Student: What is the target, and where does the binder sit?

Tutor: It is an ester cyclase from Actinomycetes. The site spans helices, strands and loops, mixing nonpolar side chains with charged ones.

Student: The target sequence is: MTSELTPAEVHRRIVEAAFTEEGLQYLDPDVVDHRGGAGGDHVGIAAWREKWAAIGRGEFLADVRDLSVRVEQNVSDGEFSVNRYTSSGTQLSTGRRYAVTSMDMIRVRAGRIVEHWALMDVTARAAQLRGEA

The starting minibinder, 77 residues long, is: MEFDEELEKMSDEELEEYLEAELDKMSPKELLEYDKAAKAELKAAKKGESPLTPEKMQEVNEIVQDYVIRYILGSSN

Predicted structure:
Amino acid sequence: MTSELTPAEVHRRIVEAAFTEEGLQYLDPDVVDHRGGAGGDHVGIAAWREKWAAIGRGEFLADVRDLSVRVEQNVSDGEFSVNRYTSSGTQLSTGRRYAVTSMDMIRVRAGRIVEHWALMDVTARAAQLRGEA
Amino acid sequence: MEFDEELEKMSDEELEEYLEAELDKMSPKELLEYDKAAKAELKAAKKGESPLTPEKMQEVNEIVQDYVIRYILGSSN
């Protein structure tokens, strides 16, 4: 008998497998991605695959080097898991660095992500990259 | 949506609301292409080759960049 993965375990695994075809195994076929607070849901693995592939090819994050996403804490309860991250990188054109808080939440059923929310402090990121302290 | 003179007429608040609504309708592929197109149009505007001023296209690019970062980095775990 195979035990289902907990929400925390699913969260850890998809972070480790980010931007890979292998990582898509942790997604429900009808996953709802709330798009990091950008508005408008994307539904299904196809949209998620397209986004990850573009990031993996360096198309969305082309102006950033030394990209790092460090998990600071995880909290899980019931079907949900929440990660708090420090997201950091260096803007290639200016050499300026940013380090900001980001977070996401997943809802897991049957060992797969059925729903995803995320936030990032983009205002702080923009200010840091403009050199405002 | 095309980069035309109607965007030039919008206030800052109108432009942000309009662009957010249009970006919300885009697939990941469409969003990537729109981001690239907005960058190219800013370069054109700086050369006087766009119906939009450089100032307006800079505002457009800032709105699009902020949206893209929220979209990508918020879901890139």

Tutor: All structures and binding effects here come from computation, not measurement. Each step mutates the binder and is compared with the baseline, the best design so far.

Student: Is the L32A, L73F variant worse at binding the target than the start?

Tutor: No, it is predicted to be equivalent. Ala32 keeps the target's Phe60 but loses Glu59, while Phe73 reaches target Leu61 as well as Met120. Loss and gain may cancel. The start remains the baseline.

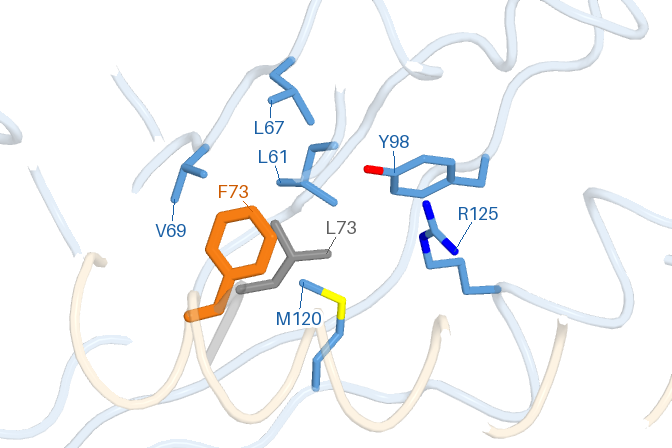
L73F is shown with the old side chain gray, the new one orange, and target residues including Leu61 and Met120 blue. In every panel, a dashed line is a polar contact in that particular model; only those that persist from model to model count as bonds in the text.

Student: What would you expect L32S, D66M and Y71V to do to binding?

Tutor: Probably weaken it. Leu32 lies against the target's Glu59 and Phe60, Asp66 against Val122, and Tyr71 against Arg35, His42 and Lys51. The variant cannot be placed reliably, so lost packing is only a guess.

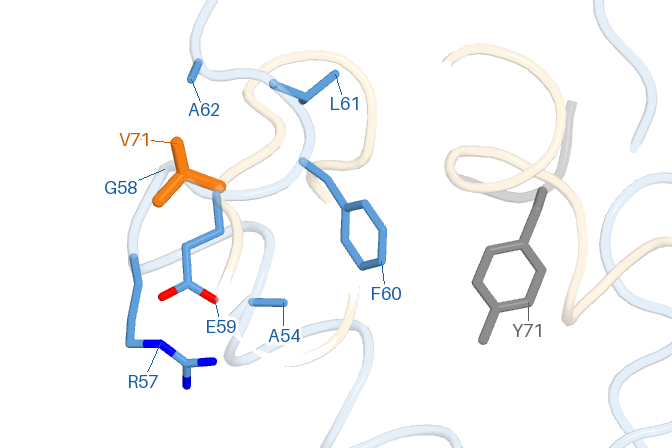
Y71V is overlaid on the earlier pose, near target Glu59, Phe60 and Leu61.

Student: Is D24H with R70Y worse than the baseline?

Tutor: Yes, predicted binding is worse. Asp24 touches target Gly39, and Arg70 hydrogen-bonds to the backbone of target Gly37. Tyrosine may not reproduce that bond, though the new contacts are uncertain.

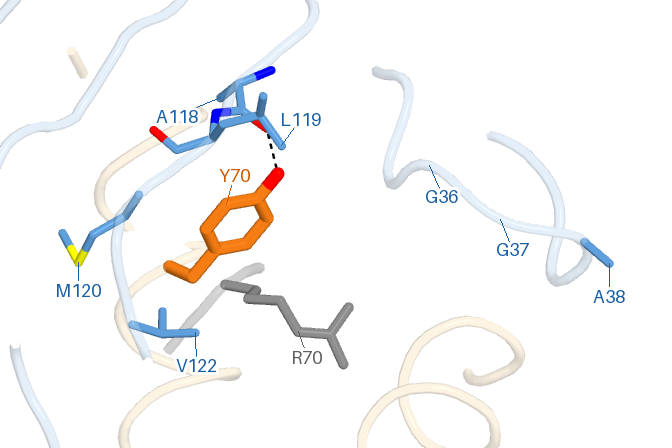
R70Y is shown with target Gly36, Gly37 and Ala38.

Student: Do S27A, D66E and G74E improve binding?

Tutor: No, predicted binding declines sharply, with no dependable pose. Ser27 has no steady partner, Asp66 meets target Val122, and Gly74 grazes target Gly36, His116 and Ala118. Glutamate may crowd the glycine's space, but its effect is not isolated.

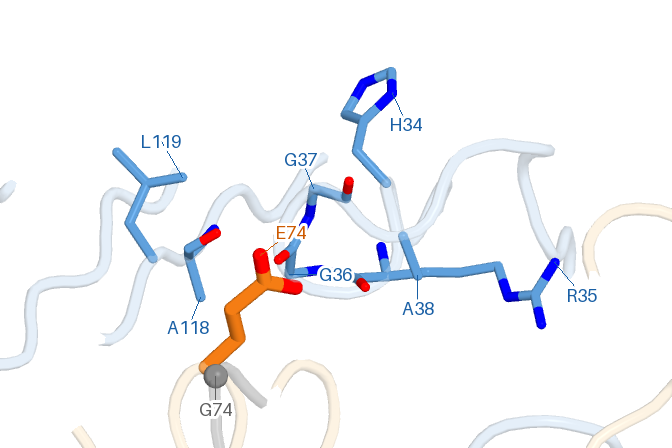
G74E is overlaid on the earlier pose, near target Gly36 and Ala118.

Student: Is the D24E, P28T variant worse at binding the target?

Tutor: No, it is predicted to be better, and becomes the baseline. Glu24 only brushes target Gly39, while Thr28 keeps target Glu50 and trades His42 for Phe60. Threonine's methyl group may suit that ring, though either mutation could be responsible.

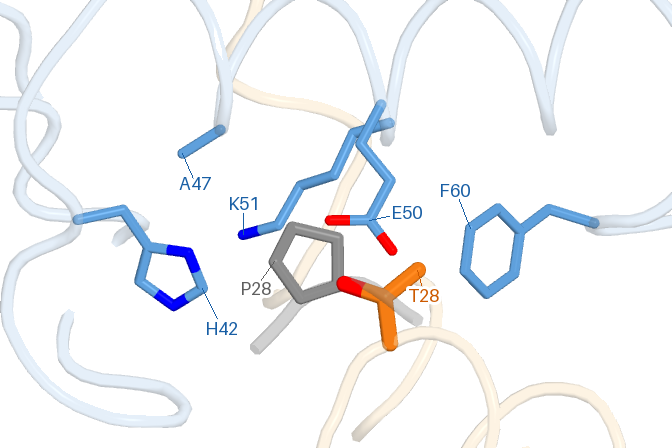
P28T is shown with target His42, Glu50 and Phe60.

Student: What should L32A, D66E and L73A do, if anything?

Tutor: Probably strengthen binding, so all three carry forward. Ala32 keeps target Phe60 without Glu59, Glu66 stays on target Val122, and position 73 moves from target Met120 to Ala118. Smaller side chains might seat more easily, but the contacts offer no clear explanation.

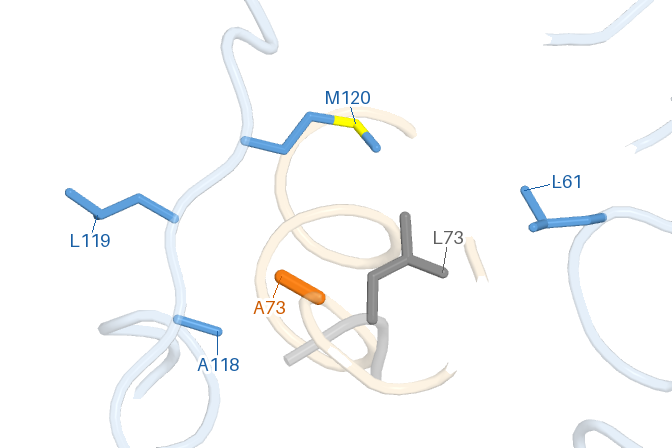
L73A is shown with target Ala118 and Met120.

Student: Is L31P with Y71E worse than this baseline?

Tutor: Yes, far worse in the prediction, with no settled placement. Leu31 rests on target Phe60, and Tyr71 on target Arg35, Ala38 and His42. Proline may disrupt the binder's third helix, and glutamate lacks tyrosine's broad ring.

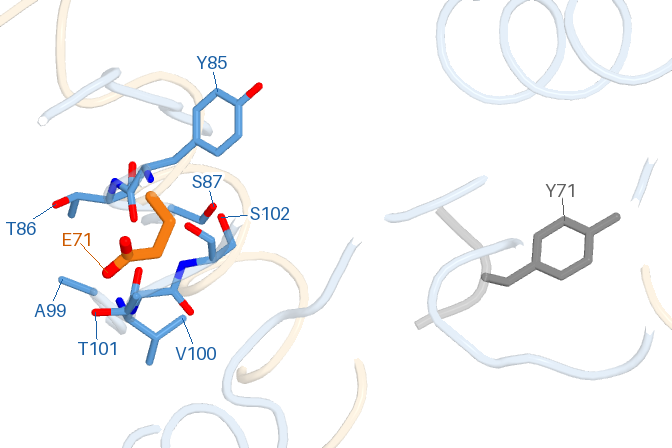
Y71E is overlaid on the earlier pose, with target Tyr85, Ser87 and Ser102.

Student: Does the L31V, G74V version bind better?

Tutor: No, computed binding falls steeply, and the pose is unclear. Val31 may be too short for target Phe60, while Val74 adds bulk where glycine skims target Asp104, His116 and Ala118. Crowding would fit G74E too.

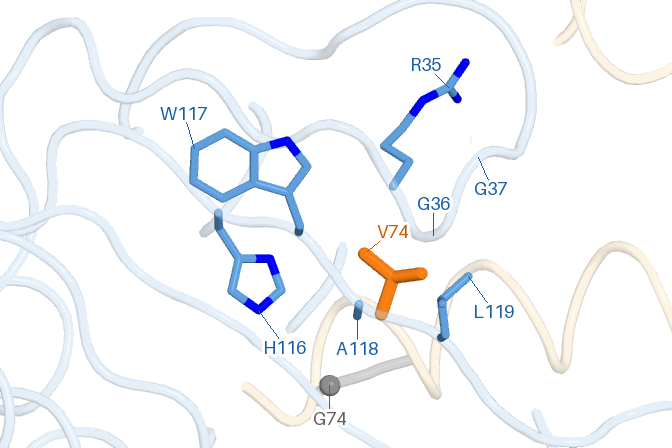
G74V is overlaid on the earlier pose, near target His116 and Ala118.

Student: Is the E24R, L31Q, Y67K variant worse at binding the target?

Tutor: Yes, it is predicted to be far worse. Arg24 makes only glancing contacts, Gln31 scarcely reaches target Phe60, and Lys67 loses target Ala38. Binder Thr28 and Ala73 also lose contacts. Despite gains elsewhere, polar replacements seem to sacrifice useful packing.

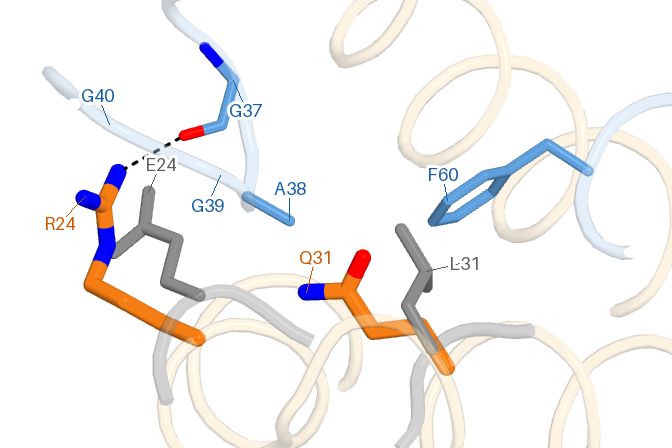
E24R and L31Q are shown with target Gly37, Ala38 and Phe60.

Student: What would you expect from E62R, Y67E and Y71V?

Tutor: Probably much weaker binding. Glu62 forms a salt bridge with target Arg130, which arginine could repel. Both tyrosine rings also disappear from beside the target loop around Ala38. Without a trustworthy pose, these explanations stay tentative.

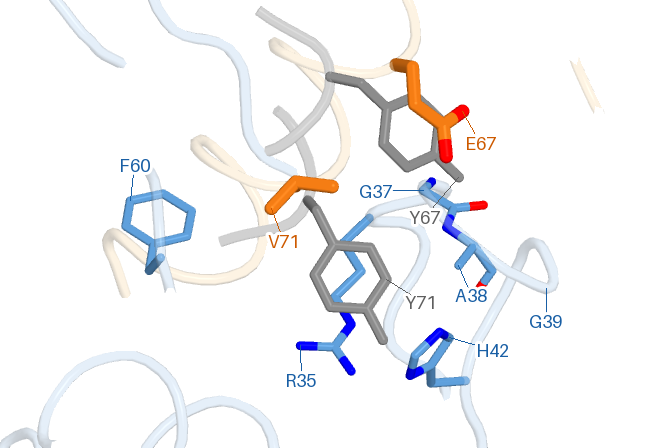
Y71V and Y67E are shown with target Arg35, Ala38 and His42.

Student: Is I69Q with A73I worse than the baseline?

Tutor: Yes, far worse as modelled, with its position unresolved. Ile69 nestles against target Met120, Val122 and Arg125, where polar glutamine may fit poorly. Branched Ile73 might also sit awkwardly by target Ala118, although leucine and phenylalanine are tolerated at 73.

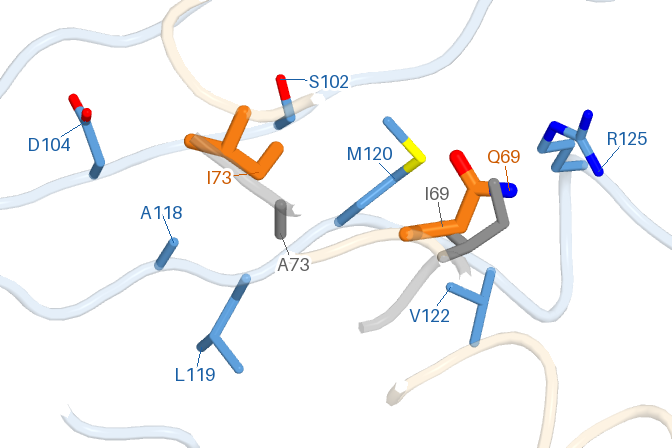
I69Q and A73I are shown with target Ala118, Met120 and Val122.

Student: Compared with the baseline, do Q65E and I72F improve binding?

Tutor: No, predicted binding declines. Glu65 gains a salt bridge to target Arg125, but Phe72 trades target Leu61 for Lys51, and binder Lys39 leaves target Asp63. The ring may fit this nonpolar patch less well than isoleucine.

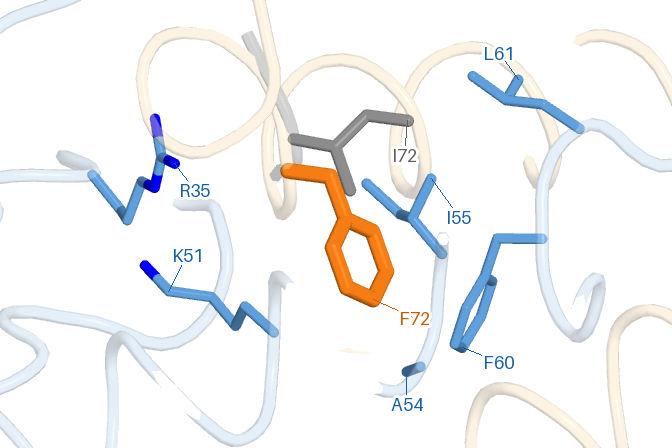
I72F is shown with target Lys51, Ile55, Phe60 and Leu61.

Student: Is the K39Y, E66D variant worse at binding the target?

Tutor: No, it is predicted to be far better, and becomes the baseline. Where Lys39 meets only target Asp63, Tyr39 covers Ala62, Asp63 and Leu92. Asp66 stays on target Val122. Binder Asp35 gains hydrogen bonds to the target backbone at Leu61 and Ala62, as does binder Lys46 at Ser93. Some contacts go, including the salt bridge to target Arg130. The ring plausibly settles the third helix against these loops, though neither mutation is tested alone.

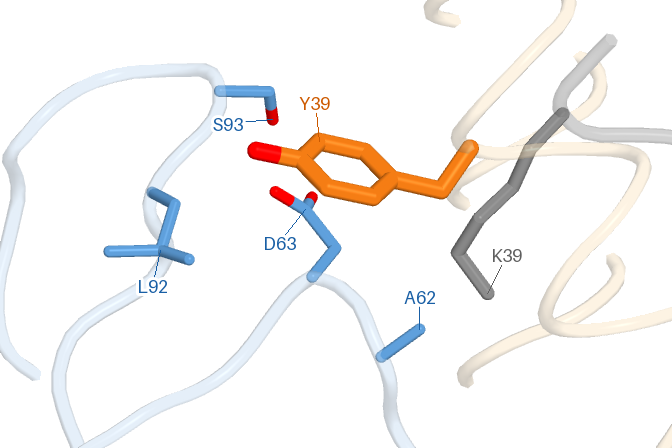
K39Y is shown with target Ala62, Asp63, Leu92 and Ser93.

Student: What should D35M and I69V do to binding strength?

Tutor: Probably weaken it greatly. Methionine cannot make Asp35's hydrogen bonds to the target backbone, and valine offers less than Ile69 to target Leu61, Met120 and Arg125. Either could matter, as no reliable pose emerges.

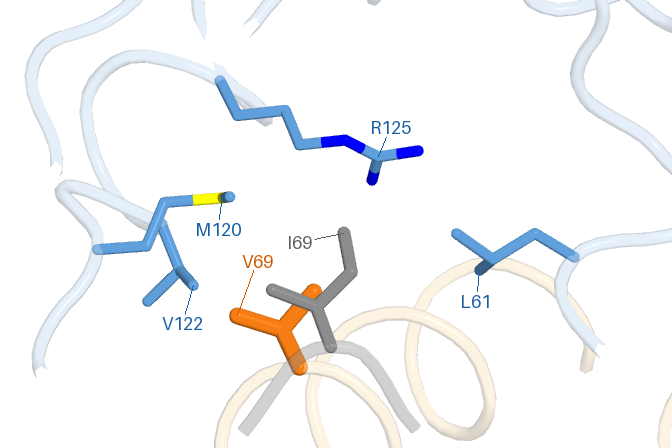
I69V is overlaid on the earlier pose, near target Leu61, Met120 and Arg125.

Student: Is the T28Y, L31V, I72L variant worse?

Tutor: Yes, far worse by prediction, and its placement is uncertain. All three original residues touch target Phe60, and Ile72 also meets target Lys51, Ile55 and Leu61. The replacements remain largely nonpolar, suggesting that shape matters here.

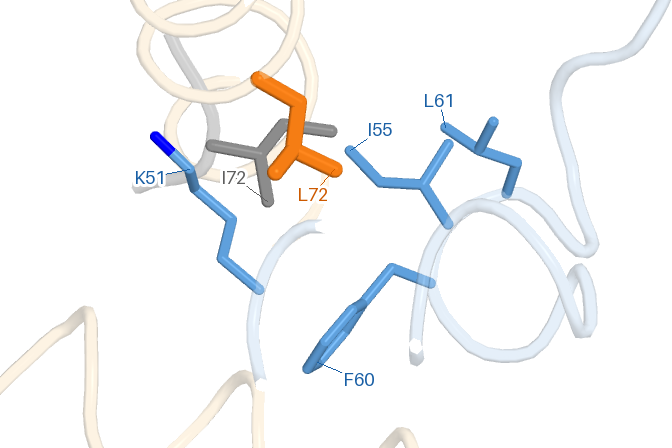
I72L is shown with target Ile55, Phe60 and Leu61.

Student: Does S75I with N77F improve binding?

Tutor: No, predicted binding is on a par, so the baseline stays. The lightly attached tail gains contacts: Ile75 meets target Ile14, Val15, Trp48 and His116, its backbone bonding to Asp104, and Phe77 reaches target Leu61 and Leu67. Why this brings no benefit is unclear.

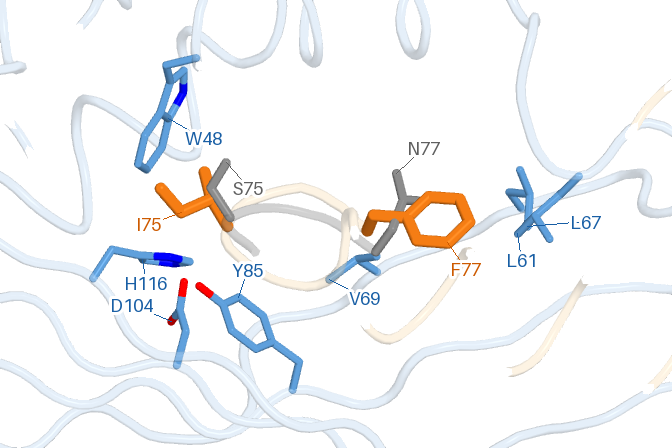
S75I and N77F are shown with target Trp48, Leu61, Leu67 and His116.

Student: Is the Y39W, Y67Q variant worse at binding the target?

Tutor: Yes, it is computed to be far worse. Trp39 retains only target Asp63, while Gln67 grazes target Ala38 and loses the bond to Gly39's backbone. The binder shifts, breaking hydrogen bonds to target Ala62 and Ser93. Tryptophan may be too bulky, though Gln67 could also be responsible.

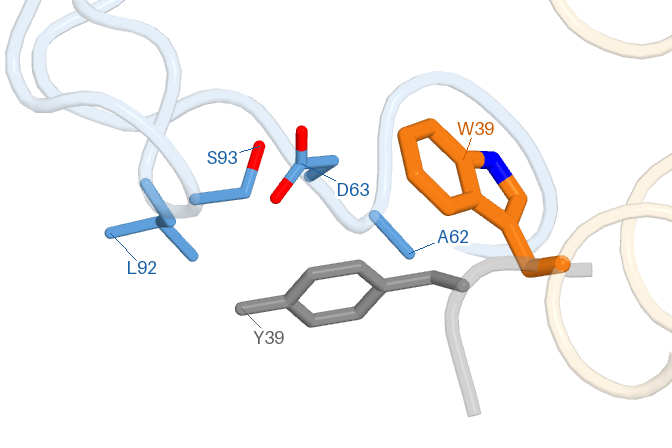
Y39W is shown with target Ala62, Asp63 and Leu92.

Student: What would you expect A32L, Y39K and D66E to do?

Tutor: Probably weaken binding greatly. Leu32 keeps alanine's partners, but Lys39 has no steady contact and Glu66 loosens from target Val122. Despite gains elsewhere, binder Asp35 and Lys46 lose their bonds to the target backbone, again suggesting that Tyr39 supports them.

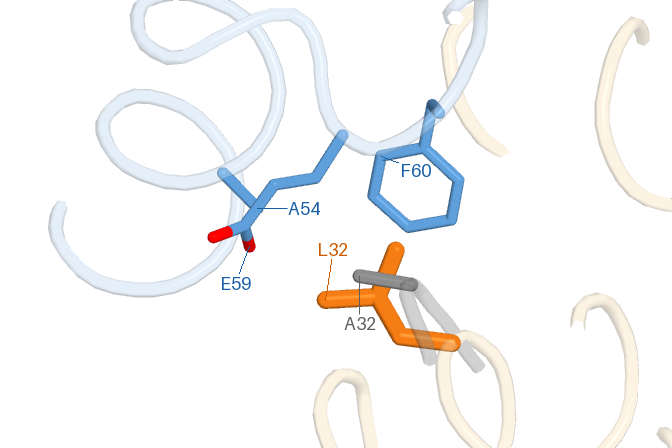
A32L is shown with target Ala54, Glu59 and Phe60.

Student: Is the Y39R, L42A, I72M variant worse than the baseline?

Tutor: Yes, predicted binding is far worse. Arg39 only brushes target Ala62, Ala42 loses a faint contact with target Ser93, and Met72 drops target Lys51. The binder moves, gaining hydrogen bonds to target Lys51 and Trp52 but losing those from its own Asp35 and Lys46. That loss echoes the other Tyr39 replacements.

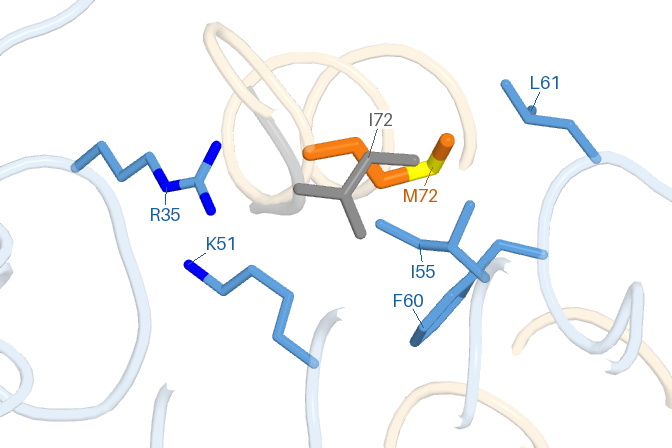
I72M is shown with target Lys51, Ile55, Phe60 and Leu61.

Student: Which design ranks best overall?

Tutor: The one carrying D24E, P28T, L32A, K39Y and L73A, with position 66 back to aspartate. It has a confidently modelled interface and is predicted to bind far better than the start. Its sequence is: MEFDEELEKMSDEELEEYLEAELEKMSTKELAEYDKAAYAELKAAKKGESPLTPEKMQEVNEIVQDYVIRYIAGSSN

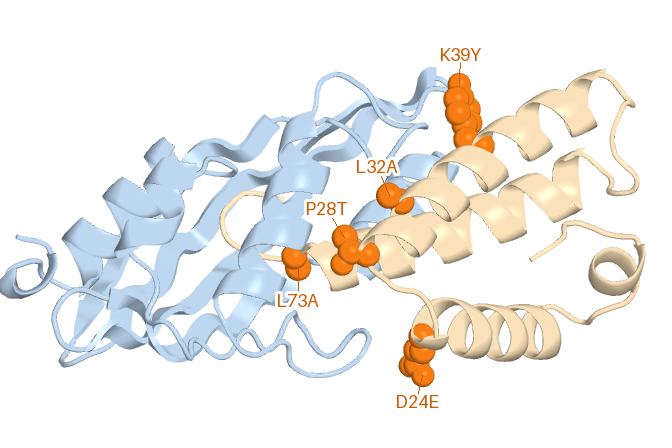
The final complex shows the target pale blue, the binder pale orange, and side chains differing from the start as orange spheres.

Student: So what does this target want from a binder?

Tutor: The predictions favor close packing around the target's Phe60 and Leu61, supplied by binder Thr28, Leu31, Ala32, Val68 and Ile72, with nonpolar Ile69 extending to target Met120. They favor tyrosine at binder position 39, flanked by Asp35 and Lys46 bonding to the target's loop backbones, and tyrosines at 67 and 71 against the target's Arg35 to His42 loop. Alanine suffices at 32 and 73, and a greasier tail brings no expected gain.

Because the mutations come in groups, the cautions are inferences. The predictions disfavor replacing those tyrosines or Asp35, putting proline or polar side chains at binder position 31, reshaping Leu31, Ile69 or Ile72, and adding bulk at Gly74.